Designing a minibinder against a bacterial AraC family transcriptional regulator

Target sequence: MIQLQRIYRNRDNESENSFEGSEIRSYEEYLAMAEIPRYEGVSARVIDALKQRVGRDDLSIDKIAEDIKLSKRTLQRRLQQQQANFAQLRDILRFHYAIKYLIDEHMSVDTVSKALDFSDRTSFTNAFKRWTGLSPSVFRKLFRDYA

Starting binder sequence: EDEEDEEESEEKKFIAYFILLLIIVLYWALKELDKKASKGDKEAQELRAALKARLRYNIKKFLKINPKENKKAFKIAAAIIAKI

Predicted complex (target, then binder):
Amino acid sequence: MIQLQRIYRNRDNESENSFEGSEIRSYEEYLAMAEIPRYEGVSARVIDALKQRVGRDDLSIDKIAEDIKLSKRTLQRRLQQQQANFAQLRDILRFHYAIKYLIDEHMSVDTVSKALDFSDRTSFTNAFKRWTGLSPSVFRKLFRDYA
Amino acid sequence: EDEEDEEESEEKKFIAYFILLLIIVLYWALKELDKKASKGDKEAQELRAALKARLRYNIKKFLKINPKENKKAFKIAAAIIAKI
């Protein structure tokens, strides 16, 4: 506590108004502000398994349960005991990587949909609209150069 | 006595983090729109209003959840609401 409070009360660095004058100009600045929190127990195991699969493999609850050597029912029960939900954990990861893929890696909407294991582009588009209020195409255009 | 069992459930932590991501991303999108939109672009004006409304909604929701342990996230949300 004392060490954290010393860091926190340092007024000579940019901590007090560091965000006030800044613009988010890159994916790296976004990452600095949006670090995935540390999870515990089965939730951490689920997040780690999802990270290993995203971009390359199936993100279904069945596959994640298999990776961490639990039945689907046991996985859901243990997540519930942590007051967590598989769909919530997967949506956090999907959203985080959607931003990375659309902006930092310049991937097409179709490619991002597949990389995030959506059944089709429409399913991804609907999810992204639910999250942000924007279609992935409109969102991507905001960050794309005219080259 | 604060919260008896646990300071914060994993569900509340997930919801708060997800909303924080939305706040940061929507603010970033708003700034990019401001850089790229021409002054008379009515589509951009409508999109800007929609982004601001959604941003205000999510900031209000985040502050209502009150993630006391995540002081950095609270500062980010407070700074953004002051700028919009």
């Amino acid at each position: 506590m004392i060490q954290l409070q010393r860091i926190y009360r340092n007024r000579d660095n940019e901590s007090e108004n560091s965000f006030e004058g800044s613009e988010i100009r890159s994916y790296e600045e976004y990452l600095a502000m949006a670090e995935i929190p540390r999870y515990e127990g089965v939730s951490a195991r689920v997040i780690d398994a999802l990270k290993q699969r995203v971009g390359r493999d199936d993100l279904s609850i069945d596959k994640i349960a298999e990776d961490i050597k639990l039945s689907k029912r046991t996985l859901q029960r243990r997540l519930q005991q942590q007051q967590a939900n598989f769909a919530q954990l997967r949506d956090i990861l999907r959203f985080h990587y959607a931003i990375k893929y659309l902006i930092d890696e310049h991937m097409s909407v179709d490619t991002v949909s597949k990389a995030l294991d959506f059944s089709d582009r429409t399913s991804f588009t609907n999810a992204f609209k639910r999250w942000t209020g924007l279609s992935p195409s409109v969102f991507r255009k905001l960050f794309r150069d005219y080259a | 006595e604060d919260e008896e069992d646990e300071e914060e459930s994993e569900e509340k932590k997930f919801i708060a983090y997800f909303i924080l991501l939305l706040i940061i991303v929507l603010y970033w999108a708003l700034k990019e729109l401001d850089k790229k939109a021409s002054k008379g672009d009515k589509e951009a004006q409508e999109l800007r209003a929609a982004l601001k409304a959604r941003l205000r909604y999510n900031i209000k929701k985040f502050l209502k959840i009150n993630p006391k342990e995540n002081k950095k996230a609270f500062k980010i949300a407070a700074a953004i609401i002051a700028k919009i």

The site on the regulator is largely helical and hydrophobic. It includes the target's Tyr30, Ile92, Phe95, Ile99, Trp131, Phe139, Leu142 and Phe143, with polar Gln82 and Gln83 toward one end. The 84-residue binder lays its first helix along this surface, and its second and third helices add peripheral contacts.

Nothing here has been measured: every structure and binding outcome is a computed prediction. Each candidate carries substitutions in the binder and is compared with the parent, the best design up to that point.

If I introduce E6A and E10R, does predicted binding go down? No, it holds steady, and the parent is kept. The binder's loop residue 6 has no lasting contact as either glutamate or alanine. Its Glu10, in the first helix, rests against the target's Gln82, whereas arginine finds no regular partner. The pose shifts, but neither glutamate seems essential here.

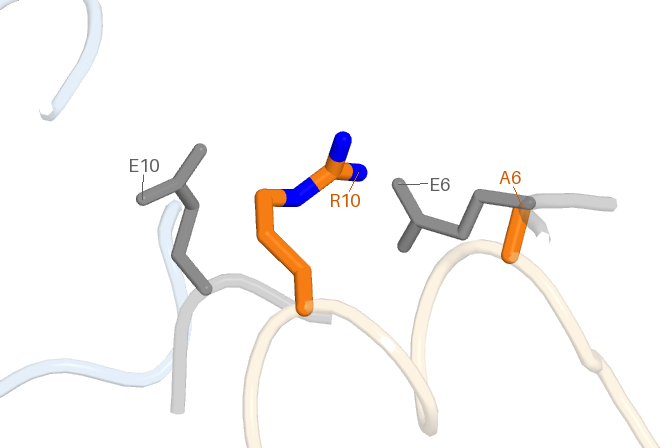
E6A and E10R with the old binder laid onto the new pose, old side chains in gray and new in orange; target residues would be blue, but none is close enough to draw. Throughout, dashed lines are the polar contacts of just the one model drawn; only those that persist from model to model count as bonds in the text.

Is predicted binding enhanced by the F18L variant? No, it is diminished, and the parent stays. In the first helix, the binder's Phe18 spans the target's Ile92, Phe95 and Trp131, while leucine reaches only Ile92. The binder's Ile24 also loses the target's Ala34. Leucine is still hydrophobic, but probably lacks the reach and flat face needed to meet the two aromatic rings.

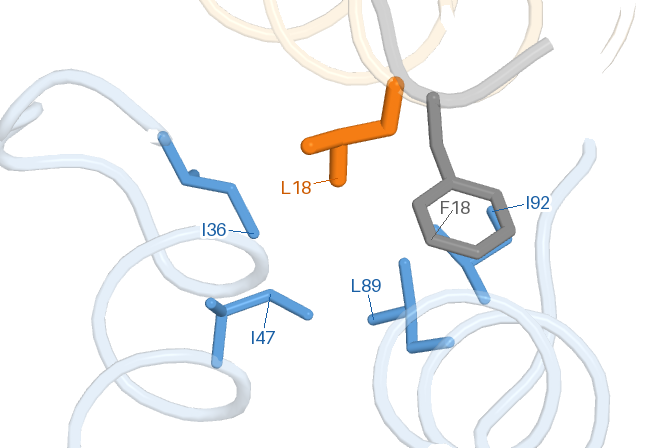
F18L with the old binder laid onto the new pose, near target Ile36, Ile47, Leu89 and Ile92.

What's the binding verdict on L22I? Favorable: binding is predicted to be stronger, and this candidate becomes the parent. One helical turn beyond position 18, the binder's Leu22 touches the target's Phe95, Trp131 and Thr132. Isoleucine keeps the aromatic pair and gives up Thr132. Branching closer to the backbone may suit this space, though the contacts alone do not explain the gain.

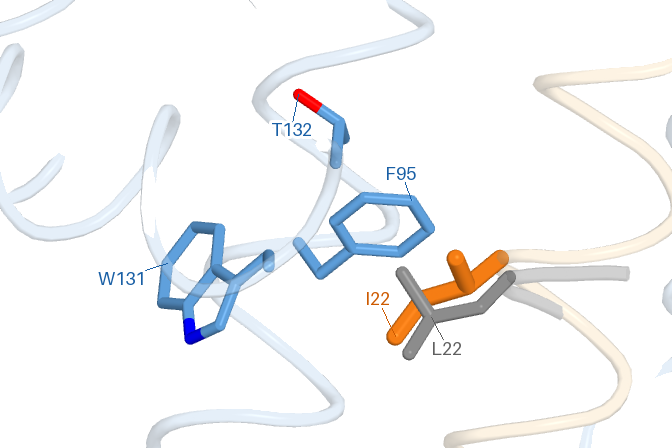
L22I beside target Phe95, Trp131 and Thr132.

Might the variant with E32N and K83I be expected to bind more poorly? Yes, much poorer binding is expected, so neither is kept. In the parent, Glu32 of the first helix lies against the target's Phe143, and Lys83 of the third helix grazes the target's Gly21 and Ser22. The candidate cannot be placed reliably on the target. Shortening residue 32 could cost packing against the ring, but the two effects cannot be separated.

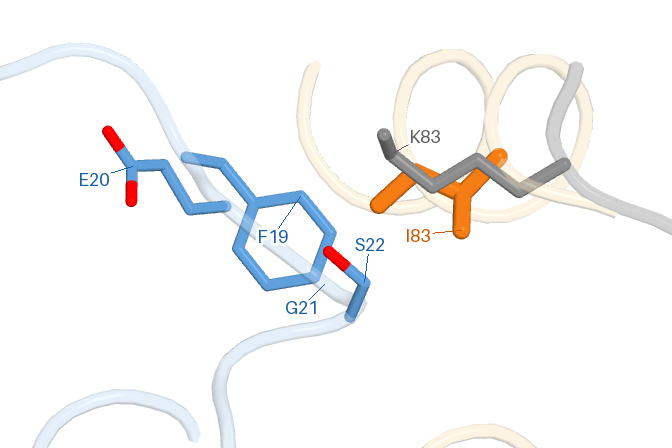
K83I with the variant laid onto the earlier pose, near target Phe19, Glu20, Gly21 and Ser22.

If I introduce E11N, does modelled binding go down? No, it holds steady, and the parent is unchanged. Near the start of the first helix, the binder's Glu11 makes a backbone hydrogen bond with the target's Gln83 and both touches and hydrogen-bonds to Gln88. Asparagine only brushes Gln83, while the binder's Phe14 gains contact with that residue. These polar contacts may be worth little because water can replace them.

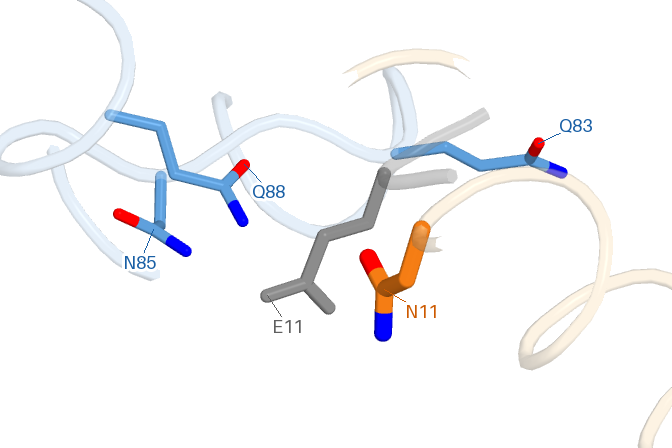
E11N near target Gln83, Asn85 and Gln88.

Is computed binding enhanced by the A29W variant? No, it is greatly diminished, and the substitution is dropped. The binder's Ala29 sits on the first helix directly against the target's Phe143. With tryptophan, no dependable binding arrangement emerges. Where a methyl group already reaches the target, a double ring probably has no room.

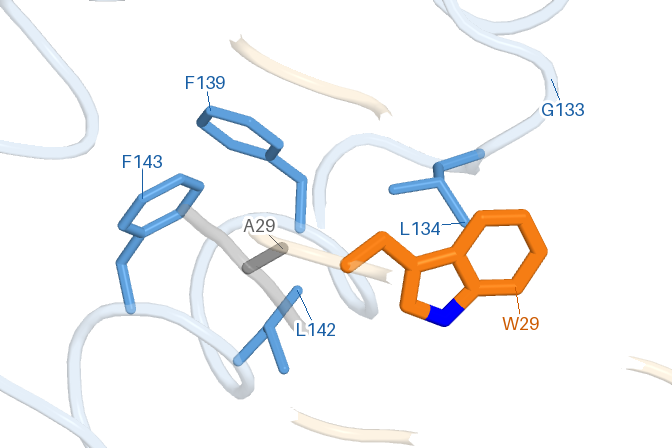
A29W near target Leu134, Phe139, Leu142 and Phe143.

What's the binding verdict on V25A with W28L? Favorable: stronger binding is predicted, and both pass into the new parent. Each shrinks a side chain on the first helix. The binder's Val25 touches the target's Tyr30, Phe95, Ile99 and Phe139, and alanine keeps all but Tyr30. The binder's Trp28 hydrogen-bonds to the backbone of the target's Ile24 and covers a broad patch, of which leucine retains Tyr27, Tyr30 and Phe143.

Nearby, the binder's Ala29 gains the target's Phe139, and its Ile24 trades the target's Met33 and Ala34 for Tyr27. Less bulk may let the helix settle more comfortably, but neither substitution can take sole credit.

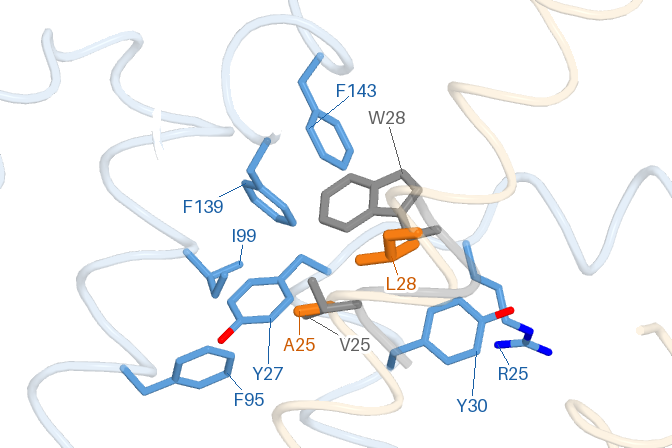
V25A and W28L among target Tyr27, Tyr30, Phe95, Ile99, Phe139 and Phe143.

Might the I22W variant be expected to bind more poorly? Yes, far poorer binding is expected, and isoleucine stays. The binder's Ile22 fits against the target's Phe95 and Trp131, while the tryptophan variant has no trustworthy placement. Aromatic neighbors do not guarantee space for another ring. Since leucine also fits here, though less favorably, the likely problem is size.

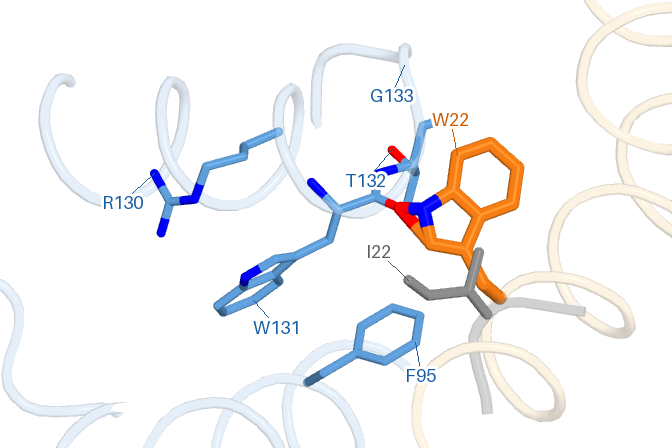
I22W near target Phe95, Trp131 and Thr132.

If I introduce F14N and Y27D, does predicted binding go down? No, it goes up, and this candidate becomes the parent. Both replace aromatic residues on the first helix with small polar ones. The binder's Phe14 touches the target's Tyr39, Ala84, Gln88 and Leu89, whereas asparagine meets Gln88 and Ile92. At binder position 27, tyrosine's packing against the target's Tyr30 gives way to a hydrogen bond from aspartate, whose carboxylate suits a tyrosine hydroxyl.

The binder's Glu10 also gains hydrogen bonds to the target's Ser43 and Gln82, although its Leu26 loses the target's Thr132. The new polar pairings may outweigh the lost packing, but the gain belongs to the two substitutions together.

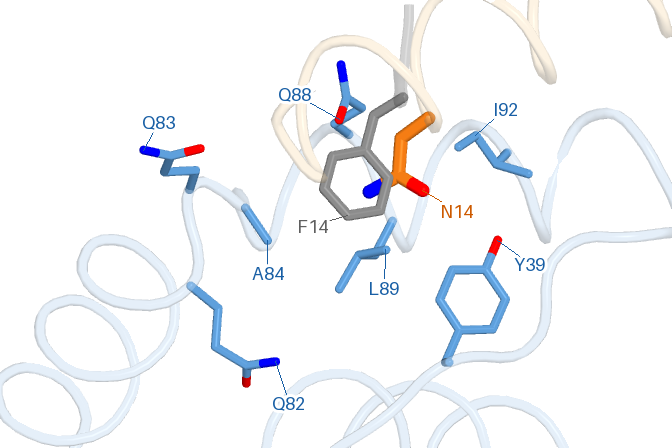
F14N near target Tyr39, Ala84, Gln88, Leu89 and Ile92.

Is predicted binding enhanced by the variant with L21M and E32T? No, it is sharply diminished, and the parent stands. Midway along the first helix, Leu21 touches the target's Phe95, and methionine adds His96. At binder position 32, threonine keeps the target's Leu142 but exchanges Phe143 for Tyr146. The binder's Lys36 loses its hydrogen bond to the target's Leu142 backbone, and the binder's Tyr17 and Ile24 lose the target's Ile36 and Tyr27, respectively. Either substitution could be unsettling the helix.

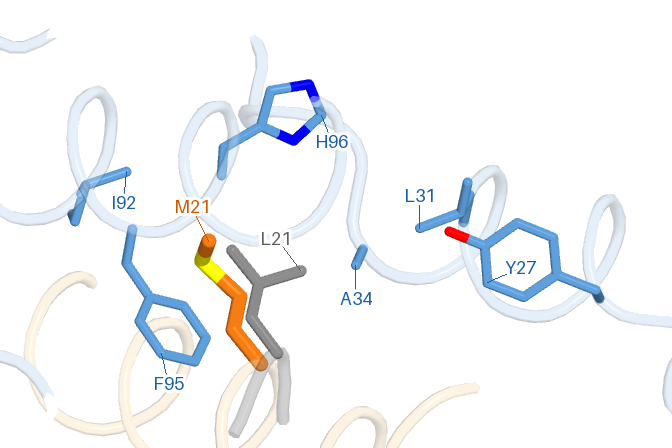
L21M, from the candidate that also carries E32T, near target Ile92, Phe95 and His96.

What's the binding verdict on L21M alone? Unfavorable: weaker binding is predicted, so leucine stays. Methionine still touches the target's Phe95, but the binder's Tyr17 and Ile24 lose the same contacts as before, and its Asp27 loses the hydrogen bond to the target's Tyr30. New polar contacts near the start of the helix evidently do not compensate. The longer side chain may nudge its neighbors out of place. The drop is smaller than with E32T included, suggesting that threonine adds a cost of its own.

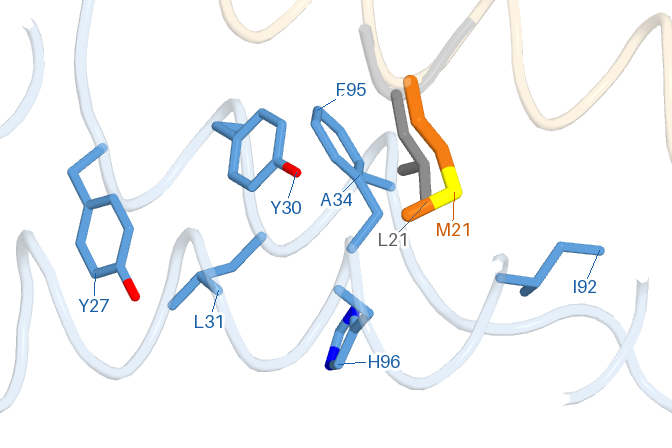
L21M near target Tyr27, Tyr30, Phe95 and His96.

Might the variant with I24A and A50I be expected to bind more poorly? Yes, poorer binding is expected, and neither is adopted. The binder's Ile24, in the first helix, lies against the target's Tyr27 and Tyr30. In a shifted pose, alanine touches the target's Ile24, Tyr30 and Met33, and the binder's Asp27 loses its hydrogen bond to that Tyr30. In the second helix, Ala50 has no regular partner, while isoleucine skims the target's Leu134. Lost bulk against the tyrosines is a plausible cause, though this pair alone cannot establish it.

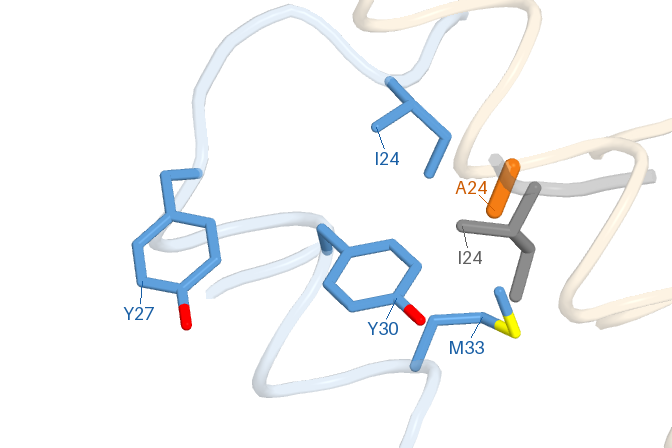
I24A near target Ile24, Tyr27, Tyr30 and Met33.

If I introduce K35R and L47I, does computed binding go down? No, it holds steady, and the parent is retained. Binder position 35, late in the first helix, stays positively charged and has no lasting target contact either way. In the second helix, Leu47 touches the target's Val138 and Leu142, while isoleucine keeps only Val138. This peripheral patch seems to tolerate a change in hydrophobic shape.

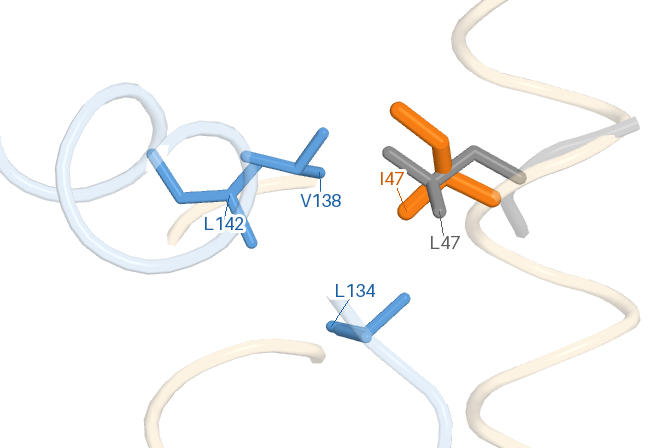
L47I beside target Leu134, Val138 and Leu142.

Is predicted binding enhanced by A50I alone? No, it is essentially unaltered, so alanine stays. Isoleucine extends from the second helix toward the target's Gly133 and Leu134, which alanine does not steadily reach, but the touch is probably too light to matter. This points to I24A as the likelier cause of the drop when the two are combined.

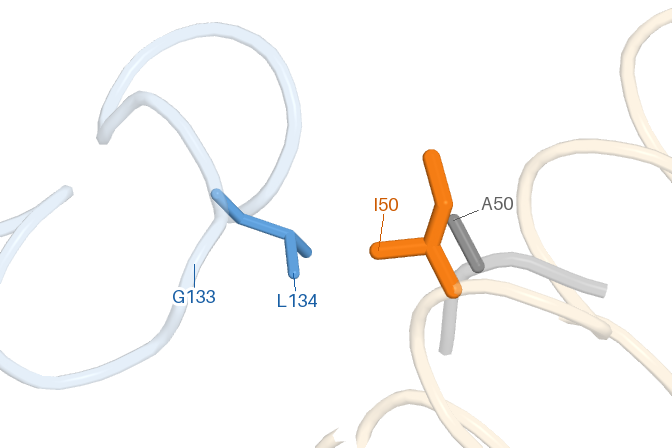
A50I near target Gly133 and Leu134.

What's the binding verdict on L28W with R54T? Unfavorable: much weaker binding is predicted, and both are discarded. Tryptophan at binder position 28 keeps leucine's partners, adds the target's Ile24, Arg25 and Ile103, and restores the hydrogen bond to that Ile24's backbone. Yet the pose shifts, and the binder's Ala25 loses the target's Ile99. In the second helix, Arg54 rests on the target's Gly133, whereas threonine only grazes Thr132 and Gly133. The large ring may displace the first helix, consistent with the earlier gain from V25A and W28L, but R54T could also contribute.

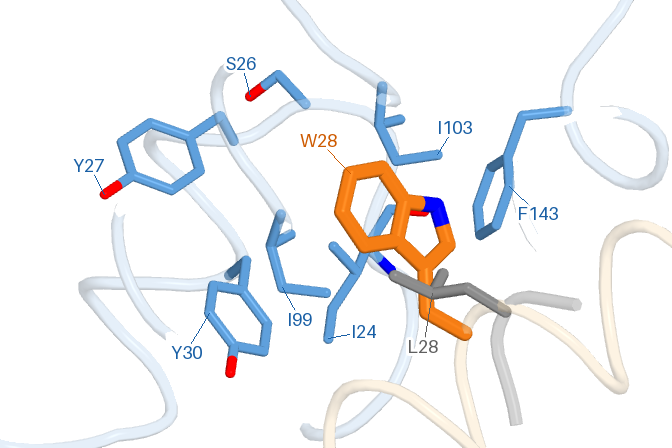
L28W among target Ile24, Tyr27, Tyr30, Ile99, Ile103 and Phe143.

Might the variant with E11N and F18Y be expected to bind more poorly? Yes, much poorer binding is expected, and the parent stays. The binder's Asn11 keeps the backbone bond to the target's Gln83 and adds a hydrogen bond to Gln88, while its Glu10 loses those to the target's Ser43 and Gln82. Tyrosine at binder position 18 keeps the target's Asp91, Ile92 and Phe95, but hydrogen-bonds to Trp131 instead of packing against it. E11N makes little difference in an earlier parent, so F18Y is the stronger suspect: its hydroxyl may fit badly in this mostly nonpolar spot.

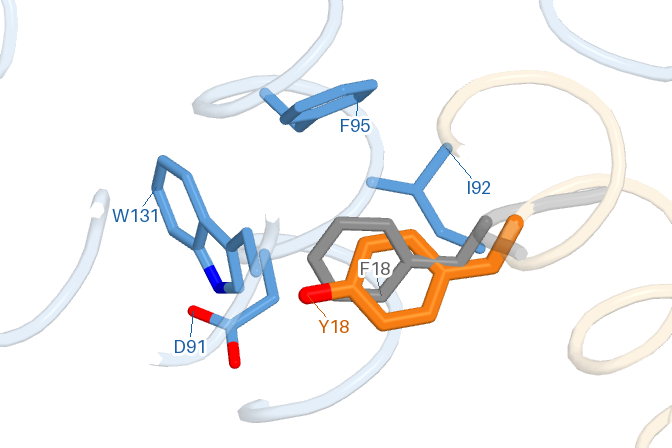
F18Y among target Asp91, Ile92, Phe95 and Trp131.

If I introduce L21M and A53S, does modelled binding go down? Yes, it drops, and neither is kept. Binder position 53, in the second helix, has no lasting target contact as alanine or serine. Met21 touches the target's His96 as well as leucine's partner Phe95, but the binder's Tyr17 and Ile24 again lose the target's Ile36 and Tyr27. The resemblance to L21M alone suggests that methionine is responsible.

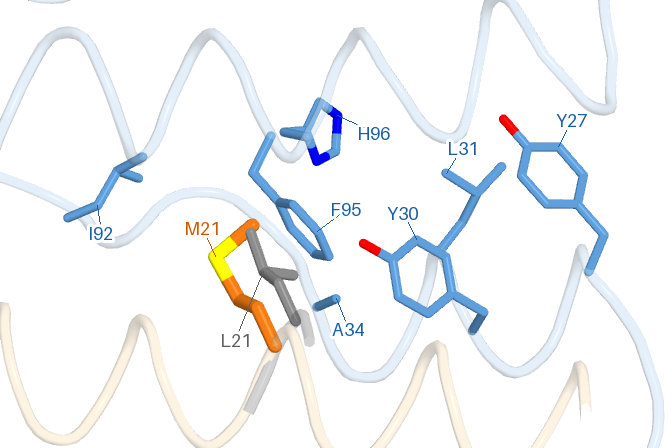
L21M, from the candidate that also carries A53S, near target Ala34, Ile92, Phe95 and His96.

The best design overall carries F14N, L22I, V25A, Y27D and W28L, all in the first helix. It is predicted to bind far better than the starting design, and its interface is modelled with confidence.

Final binder sequence: EDEEDEEESEEKKNIAYFILLIIIALDLALKELDKKASKGDKEAQELRAALKARLRYNIKKFLKINPKENKKAFKIAAAIIAKI

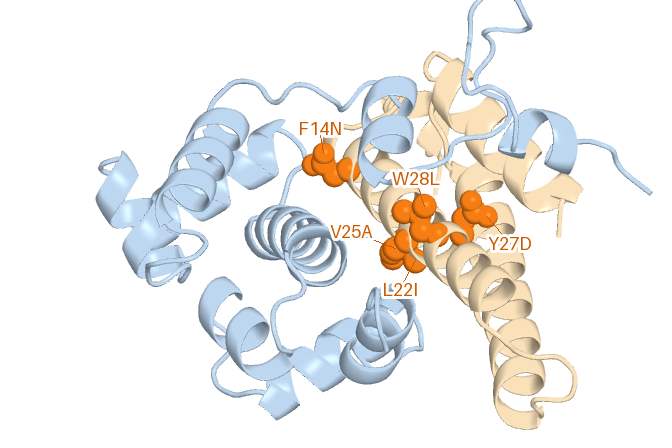
The final complex, with the target in pale blue, the binder in pale orange and side chains that differ from the start as orange spheres.

For this target, the predictions favor a helix with closely fitted hydrophobic side chains. The binder's Phe18, Leu21 and Ile22 gather around the target's Phe95, with Phe18 and Ile22 also meeting Trp131. Position 18 favors phenylalanine over leucine and probably tyrosine, position 21 leucine over methionine, and position 22 isoleucine over leucine or tryptophan. Farther along, the binder's small Ala25 and Ala29 face the target's Phe139 and its neighbors, while its midsized Ile24 and Leu28 meet the target's Tyr27 and Tyr30.

Around this core, the predictions favor Asn14 and Asp27 together in the binder, the latter hydrogen-bonding to the target's Tyr30. The binder's Glu32 seems worth keeping against the target's Leu142 and Phe143, since both candidates that shorten it fare badly, though each has a second substitution. Binder positions 6, 10, 11, 35, 47 and 50 appear tolerant of the changes tried. The main things to avoid are tryptophan at binder positions 22, 29 and probably 28, and the assumption that more contacts mean a better fit.